# Tuning a minibinder against a Bacteroidota START domain-containing protein

Target sequence: MVVNPAENRWELTDEEDGIKFYVRWVPLNSLTEVRERKVEILAHTSLDKALGLVSDIDKASLWMSGIKRASLLKRDNSNQWYSHVLYGLPWPFNDREMITLCRMNRGAGQSKITISMESVEHPYPQAKGVERLTNYKASWEIVEINQNLVKMTFIALSGDPPAFPRVIQDPVIKRVFMGNMRTLKELLEKG

Starting 64-residue minibinder: DKKFKKLFKKLMKLIERFIKDRKKNKYKDSKKQKKELSEILSLAYELMDNGGGPFLIILFQDFQ

Folding the sequences together gives this model.
Amino acid sequence: MVVNPAENRWELTDEEDGIKFYVRWVPLNSLTEVRERKVEILAHTSLDKALGLVSDIDKASLWMSGIKRASLLKRDNSNQWYSHVLYGLPWPFNDREMITLCRMNRGAGQSKITISMESVEHPYPQAKGVERLTNYKASWEIVEINQNLVKMTFIALSGDPPAFPRVIQDPVIKRVFMGNMRTLKELLEKG
Amino acid sequence: DKKFKKLFKKLMKLIERFIKDRKKNKYKDSKKQKKELSEILSLAYELMDNGGGPFLIILFQDFQ
């Protein structure tokens, strides 16, 4: 038995039309590992259009699947805000919700933007029958390649153990990630 | 939607069978495990094509 030396290395597992999907293992503790996922997108769009689409919570349902409701809870300033997202599930499963702290930074020369996102504790009332998700972190990196081409990188990690066997969970999640990113790329490239 | 609920219920039953068979070490031959997995994934993809993708992501704890 070999301890996998690529545990922290990104493995490319799918690619289509300028969209690349990677996975890696991340240890949470000595007994538990979770999957971290990365998507790289080449899109024929501007830096500002890409930022505008992925940072606007009101537009999230246009390209992200599963959203029943999404709203801005609080804006501290132009670079820091809190979002609430409600995810709908079919009966008999409880709906899920997440409160996310988002922070945006623009790099030197204004050709690179990063957005960090993480689930946070928040006093927003939790409705009966809705489960609040925690232990989530994600990031966007958007880099201007030229005036009409950007490279966008999304990385996401849930620190919760998987609810289903990984041989079932991983292919399903990959297909949904790729579908969401395909829709996002299409929206960005549509005029 | 009646079609969606029927497919979803069937998917959950197939997953429960897979977990049960795996625990009982019934997979002496990898062909049986691959066949059960293929049935599960095919049904999951059918659900996604019929609007079920959101539910599968959330249920599998993948948060975007």

The target is a START domain-containing protein from unclassified Bacteroidota. Its site is largely hydrophobic: a helix presents Val167, Ile168, Pro171, Val172, Ile173 and Val176 beside charged Arg175, while loops supply Leu89, Pro90, Phe93, Phe164 and Pro165. The binder meets it with three helices and a short C-terminal tail.

All structures and binding changes here are computed, and none is measured. Each variant is made from the best design so far, called the parent sequence.

## Y45F

Binder Tyr45, on helix 2, rests against target Arg175. Is the Y45F variant a poorer binder than the parent sequence?

No, it is predicted to be equivalent, and the parent sequence stays. Phe45 keeps that contact and adds target Val172, so the hydroxyl seems dispensable.

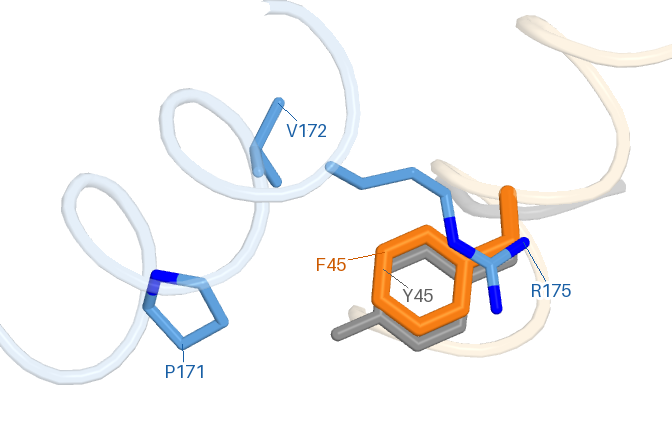
Y45F, with the old side chain in gray, the new one in orange, and target Pro171, Val172 and Arg175 in blue. These views use one predicted model apiece and draw its polar contacts as dashes; the description keeps to bonds found in a majority of the models.

## L41R and L56I

Binder Leu41, on helix 2, touches target Pro171, and Leu56, on helix 3, touches target Val172. Should L41R and L56I go into the affinity-maturation round?

No; they are predicted to undermine binding severely. The variant cannot be placed reliably on the target. A charge facing hydrophobic Pro171 is a plausible cause, though neither mutation is tested alone.

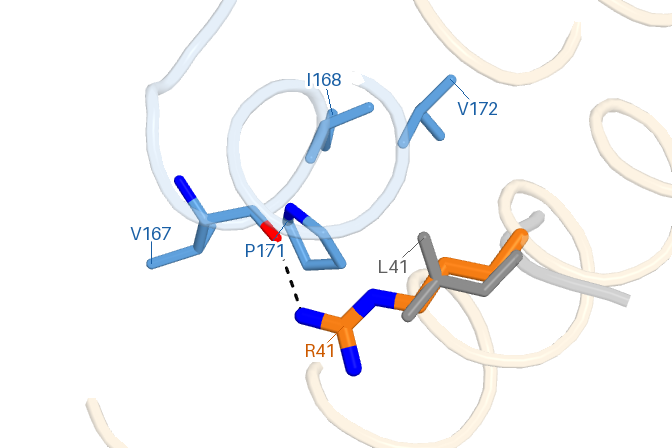
L41R beside target Val167, Ile168, Pro171 and Val172.

## D62G

Asp62, in the binder's tail, lies against target Ile173. So if I introduce D62G, does binding go down?

No, predicted binding goes up, and D62G joins the parent sequence. Gly62 only grazes target Ile173 and Phe177, but its neighbors gain: binder Ile57 reaches target Ile173, binder Ile58 reaches target Gly66, and binder Gln61 hydrogen-bonds to the backbone of target Ala163. Removing a carboxylate from greasy surroundings may let helix 3 settle.

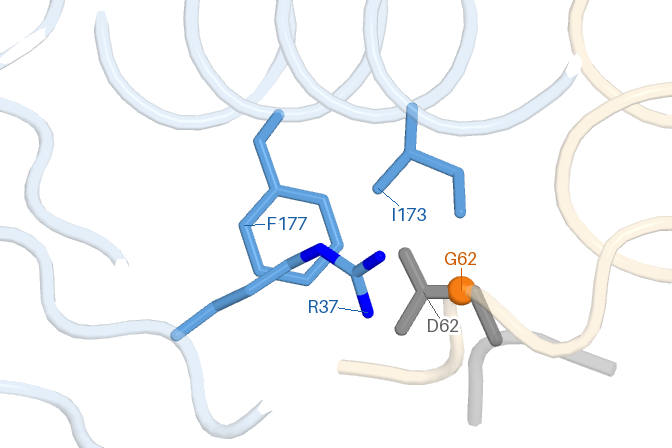
D62G near target Arg37, Ile173 and Phe177.

## M48I

Binder Met48, on helix 2, leans on target Arg175. Is binding impaired by M48I?

Not at all; modelled binding is enhanced, and the mutation is kept. Ile48 touches target Val176 as well as Arg175, suggesting that a branched hydrophobe fits this pose well.

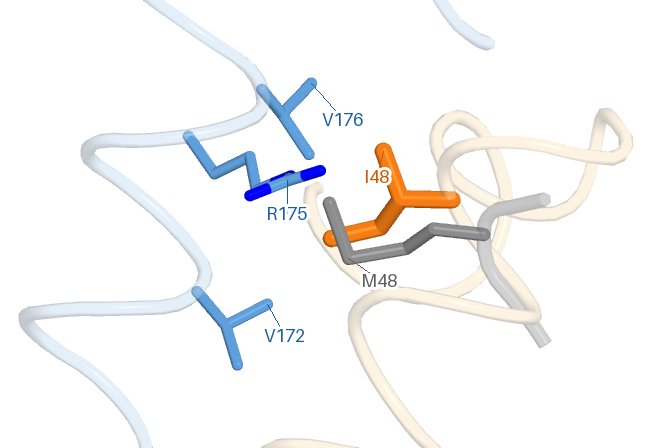
M48I facing target Val172, Arg175 and Val176.

## I15V and Q64E

Binder Ile15, on helix 1, contacts target Phe164 and Ile168. The binder's terminal Gln64 touches target Met64 and Phe177 and makes a backbone hydrogen bond to Tyr136. In your opinion, do I15V and Q64E push affinity up or down?

Down, by prediction, so both are dropped. Val15 keeps the same partners, but Glu64 finds no stable contact, and binder Phe63 loses target Tyr87. The added charge probably loosens the tail, although the smaller valine may contribute.

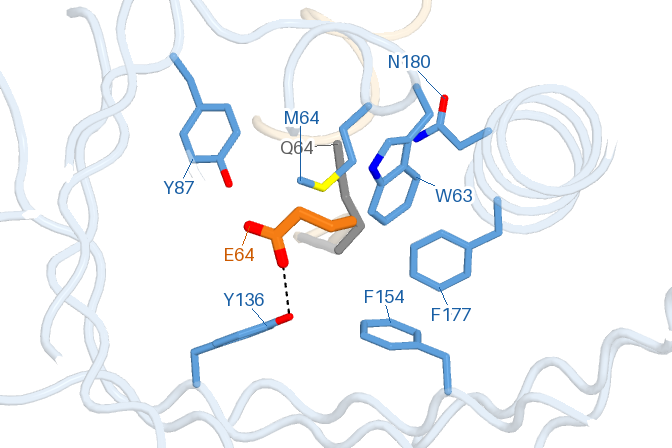
Q64E among target Met64, Tyr87, Tyr136 and Phe177.

## I58P

Binder Ile58, on helix 3, sits against target Gly66, Tyr87, Leu89 and Arg96. Is the I58P variant a poorer binder than the parent sequence?

Yes, it is predicted to be poorer, and Ile58 stays. Proline retains only target Tyr87 and Leu89. Lacking a backbone amide hydrogen, it may also distort the helix.

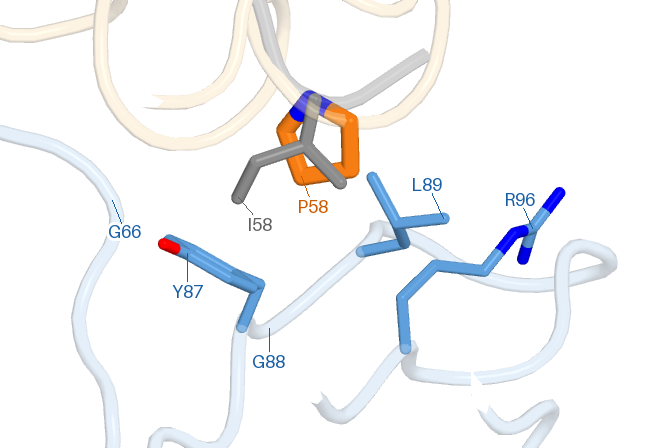
I58P beside target Gly66, Tyr87, Leu89 and Arg96.

## F55K and L59I

On binder helix 3, Phe55 covers target Gly88, Leu89 and Pro90, while Leu59 meets target Phe93 and Phe164. Should F55K and L59I go into affinity maturation?

No; they are expected to undermine binding. Lys55 holds only target Pro90, and binder Ile58 loses target Gly66, although Ile59 adds target Leu89 and Pro90. Losing the flat ring against this loop may outweigh that gain.

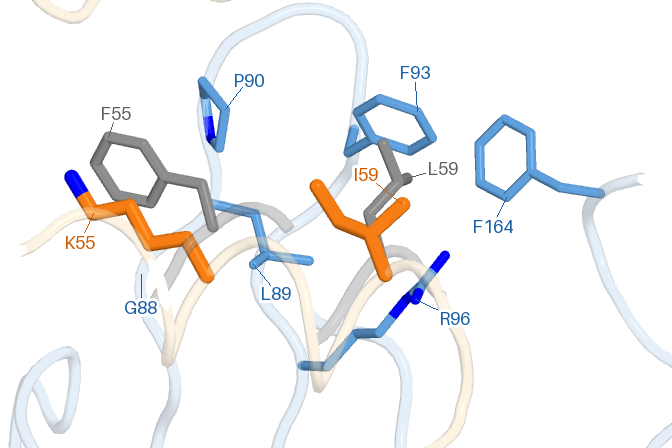
F55K and L59I with target Gly88, Leu89, Pro90, Phe93 and Phe164.

## P54E and F55Y

Early in binder helix 3, Pro54 touches target Ser65, and Phe55 lies along target Gly88 to Pro90. If I introduce P54E and F55Y, does binding go down?

No, computed binding goes up, and both enter the parent sequence. Each position keeps its partners; binder Ile57 gains target Ser65, while binder Met12 leaves target Phe164. Tyrosine preserves the ring, but the contacts do not clearly explain the gain.

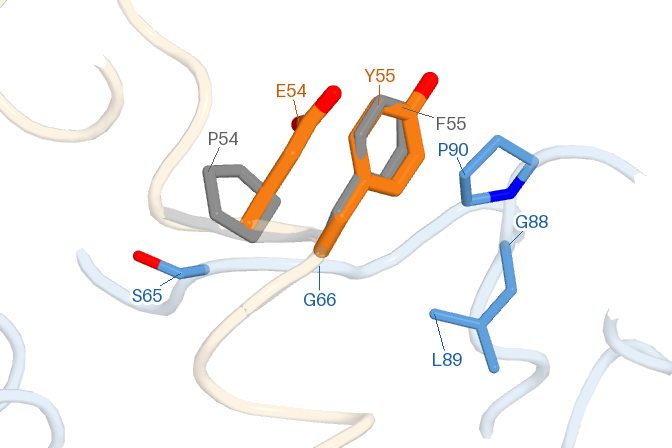
P54E and F55Y beside target Ser65, Gly88, Leu89 and Pro90.

## F60M

Binder Phe60, on helix 3, nestles among target Phe164, Ile168, Gln169, Val172 and Ile173, with a backbone hydrogen bond to Gln169. Is binding impaired by F60M?

No, predicted binding is preserved, and the parent sequence is unchanged. Met60 keeps all these contacts, and binder Met12 regains target Phe164. A flexible hydrophobe apparently serves as well as a ring.

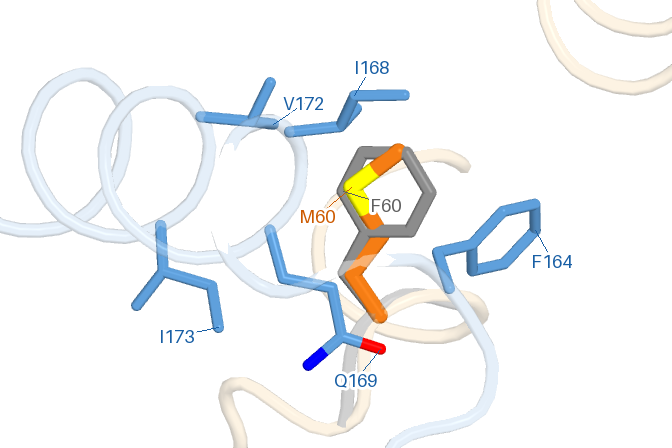
F60M among target Phe164, Ile168, Gln169, Val172 and Ile173.

## A44R, L59H, F63I and Q64E

Binder Ala44, on helix 2, grazes target Val172, and Leu59 meets target Phe93 and Phe164. In the tail, Phe63 contacts target Tyr87, Met98, Leu133 and Tyr136, while Gln64 contacts target Tyr136, Phe154, Phe177 and Asn180. Would you say A44R, L59H, F63I and Q64E push affinity up or down?

Far down, in the prediction, and none is kept. No dependable pose emerges. Charged or polar groups at hydrophobic contacts are likely culprits, but their effects cannot be separated.

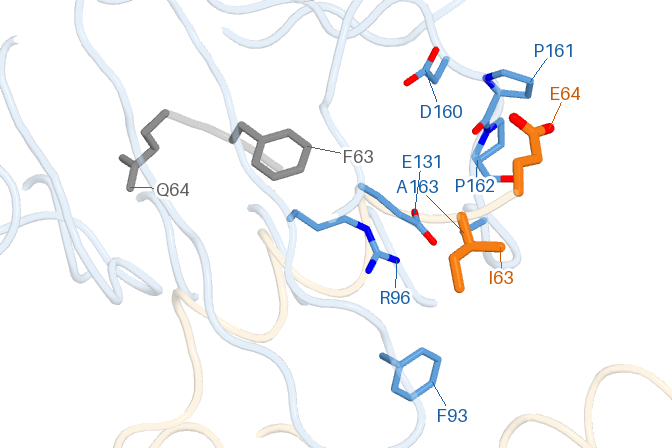
Q64E and F63I, with the variant laid onto the earlier design's pose, near target Phe93, Arg96, Glu131 and Asp160.

## L59F, F60T, Q61V and F63W

Binder Leu59 and Phe60 both touch target Phe164, Gln61 hydrogen-bonds to the backbone of target Pro161 and Ala163, and binder Phe63 lies by target Met98 and Tyr136. Is the variant with L59F, F60T, Q61V and F63W a poorer binder?

Yes, it is modelled as poorer and is set aside. The binder shifts: Phe59 takes over much of Phe60's site, Thr60 meets target Ile173 and Val176, and Val61 meets target Tyr87 and Leu133. Trp63 makes only glancing contact, and binder Tyr55 loses target Gly88 and Leu89. The rearrangement seems to sacrifice more useful packing than it creates.

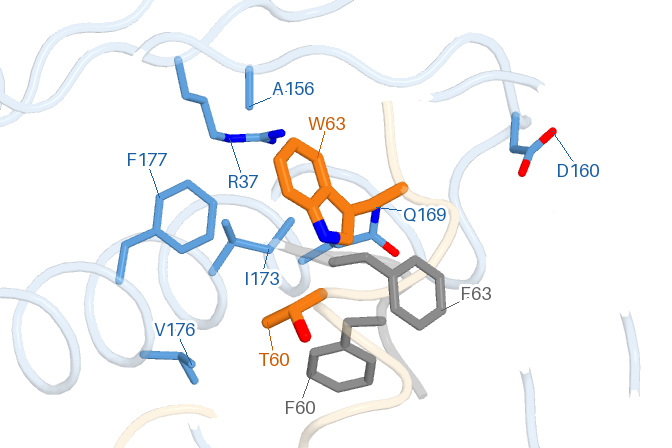
F63W and F60T, with the old binder laid onto the new pose, near target Arg37, Asp160, Gln169, Ile173 and Val176.

## I48M, L56K, F60M and Q64R

Binder Ile48 touches target Arg175 and Val176, binder Leu56 and Phe60 share target Val172, and Gln64 hydrogen-bonds to target Tyr136 and Asn180. Should I48M, L56K, F60M and Q64R go into the affinity-maturation round?

Yes; together they are predicted to boost binding, and this variant becomes the parent sequence. The pose changes. Arg64 forms salt bridges with target Glu131 and Asp160 and rests on target Leu133 and Arg96, despite the latter's like charge. Lys56 hydrogen-bonds to target Ser65 and touches Val176. Met60 lies on target Ile173, Val176 and Phe177, and the restored Met48 on target Val172 and Arg175. The new polar pairings plausibly anchor this pose, but no single mutation can take the credit.

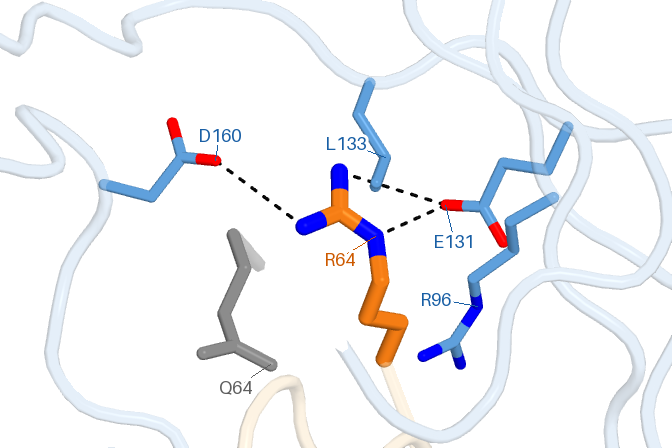
Q64R, with the old binder laid onto the new pose, among target Arg96, Glu131, Leu133 and Asp160.

## I19L, G53A, F63R and R64Q

Binder Ile19, on helix 1, touches target Pro165, and Gly53, on helix 3, skims target Ser65 and Gly66. In the tail, Phe63 now meets target Phe93 and Phe164, and Arg64 holds its salt bridges. So if I introduce I19L, G53A, F63R and R64Q, does binding go down?

Yes, predicted binding drops sharply, and the variant is discarded. Its placement is too uncertain to read contacts from. Removing both the tail's ring and its terminal arginine may be responsible.

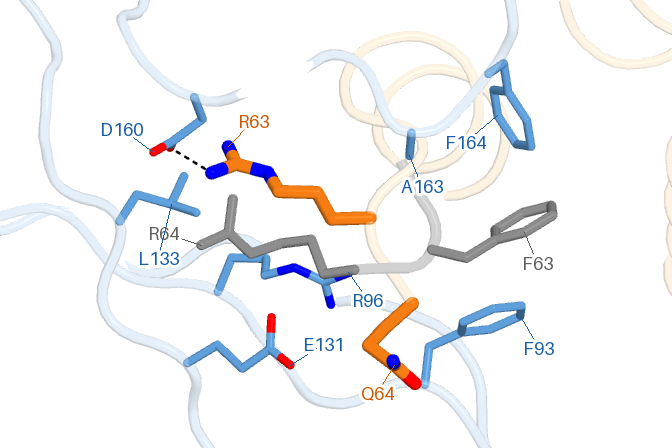
R64Q and F63R near target Phe93, Glu131, Asp160 and Phe164.

## I58P and R64Q

Binder Ile58 now rests on target Leu89, Pro90 and Phe93, while Arg64 pairs with target Glu131 and Asp160. Is binding impaired by I58P with R64Q?

Yes, computed binding is badly impaired, and neither is kept. The binder moves, Pro58 only brushes target Leu89, Gln64 has no lasting partner, and binder Lys56 loses its hydrogen bond to target Ser65. A disturbed helix and an untethered tail probably compound each other.

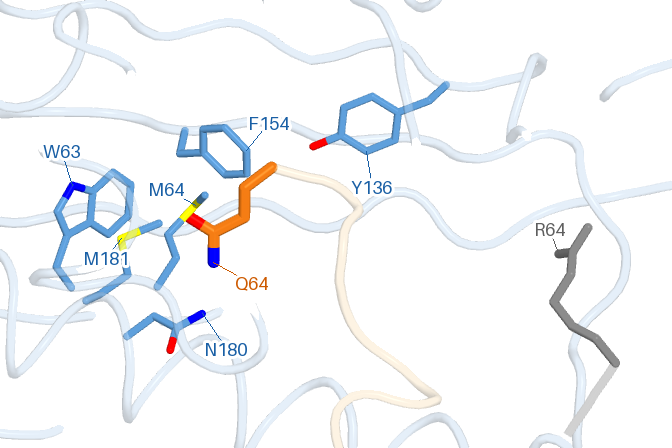
R64Q, with the old binder laid onto the new pose, near target Trp63, Met64, Tyr136 and Asn180.

## I15V, I57Q, G62Y and R64Q

Binder Ile15 touches target Phe164, and Ile57, on helix 3, touches target Gly66, Tyr87 and Leu89. In the tail, Gly62 makes a backbone hydrogen bond to target Arg96, close to the salt bridges of binder Arg64. What is your view: do I15V, I57Q, G62Y and R64Q push affinity up or down?

Steeply down, as modelled, so the parent sequence stands. Val15 adds target Ile168, Gln57 hydrogen-bonds to target Ser65, and Tyr62 moves to target Phe93 and Ala163. Gln64 touches only target Ser158, and binder Lys56 loses its hydrogen bond. The missing salt bridges are a likely cause, and bulk at position 62 may add to it.

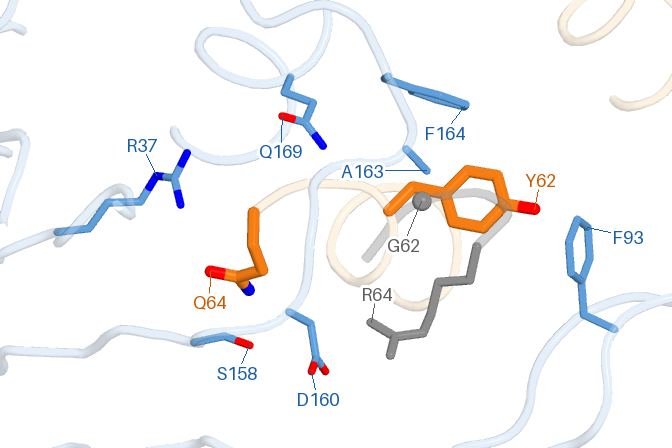
R64Q and G62Y, with the old binder laid onto the new pose, near target Phe93, Ser158, Asp160 and Ala163.

## I57Q

Binder Ile57 still lies against target Gly66, Tyr87 and Leu89. Is the variant with I57Q alone a poorer binder than the parent sequence?

No, it is predicted to be equivalent, and Ile57 stays. Gln57 trades target Leu89 for a hydrogen bond to the backbone of target Ser65, apparently an even exchange. This suggests that the previous variant's loss depends on its other mutations.

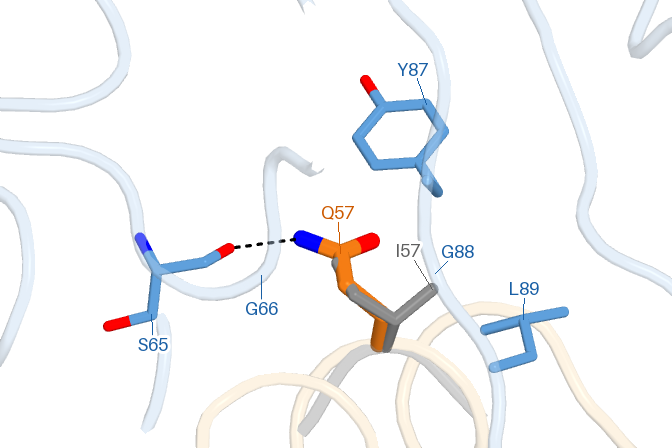
I57Q beside target Ser65, Gly66, Tyr87 and Leu89.

## The resulting design and the target's preferences

The best design is the variant made by I48M, L56K, F60M and Q64R: DKKFKKLFKKLMKLIERFIKDRKKNKYKDSKKQKKELSEILSLAYELMDNGGGEYKIILMQGFR

It differs from the start by P54E, F55Y, L56K, F60M, D62G and Q64R. It is predicted to bind far better, with a confidently modelled interface.

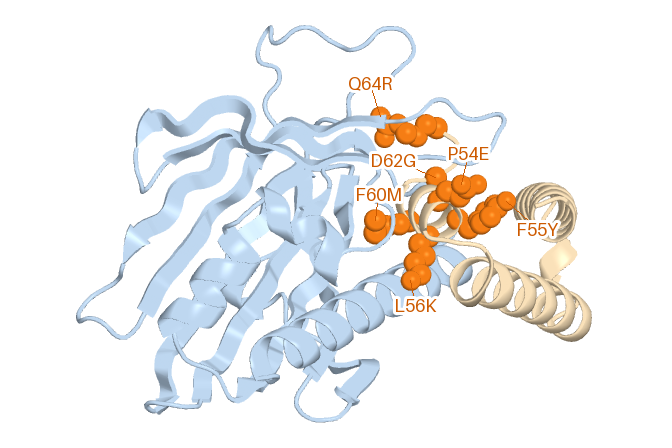
The whole final complex, with the target in pale blue, the binder in pale orange, and side chains that differ from the start as orange spheres.

The predictions favor a broad hydrophobic face. Binder Phe8, Met12, Ile15, Phe18 and Ile19 cover the target loops around Phe93 and Phe164, while binder Leu37, Ile40, Leu41 and Met48 follow the target helix, with binder Asp49 pairing with target Arg175. Binder position 45 accepts tyrosine or phenylalanine.

On binder helix 3, they favor an aromatic ring at 55, aliphatic side chains at 58 and 59, and methionine or phenylalanine at 60. In the final pose, Lys56 reaches target Ser65, and position 57 tolerates glutamine. The favored tail has glycine at 62, phenylalanine at 63, and arginine at 64 to meet target Glu131 and Asp160.

The predictions disfavor proline at 58. Less certainly, since these mutations come only in combinations, they disfavor positive charge at binder positions 41, 44, 55 and 63, glutamate at 64, and giving up Arg64 once its salt bridges have formed.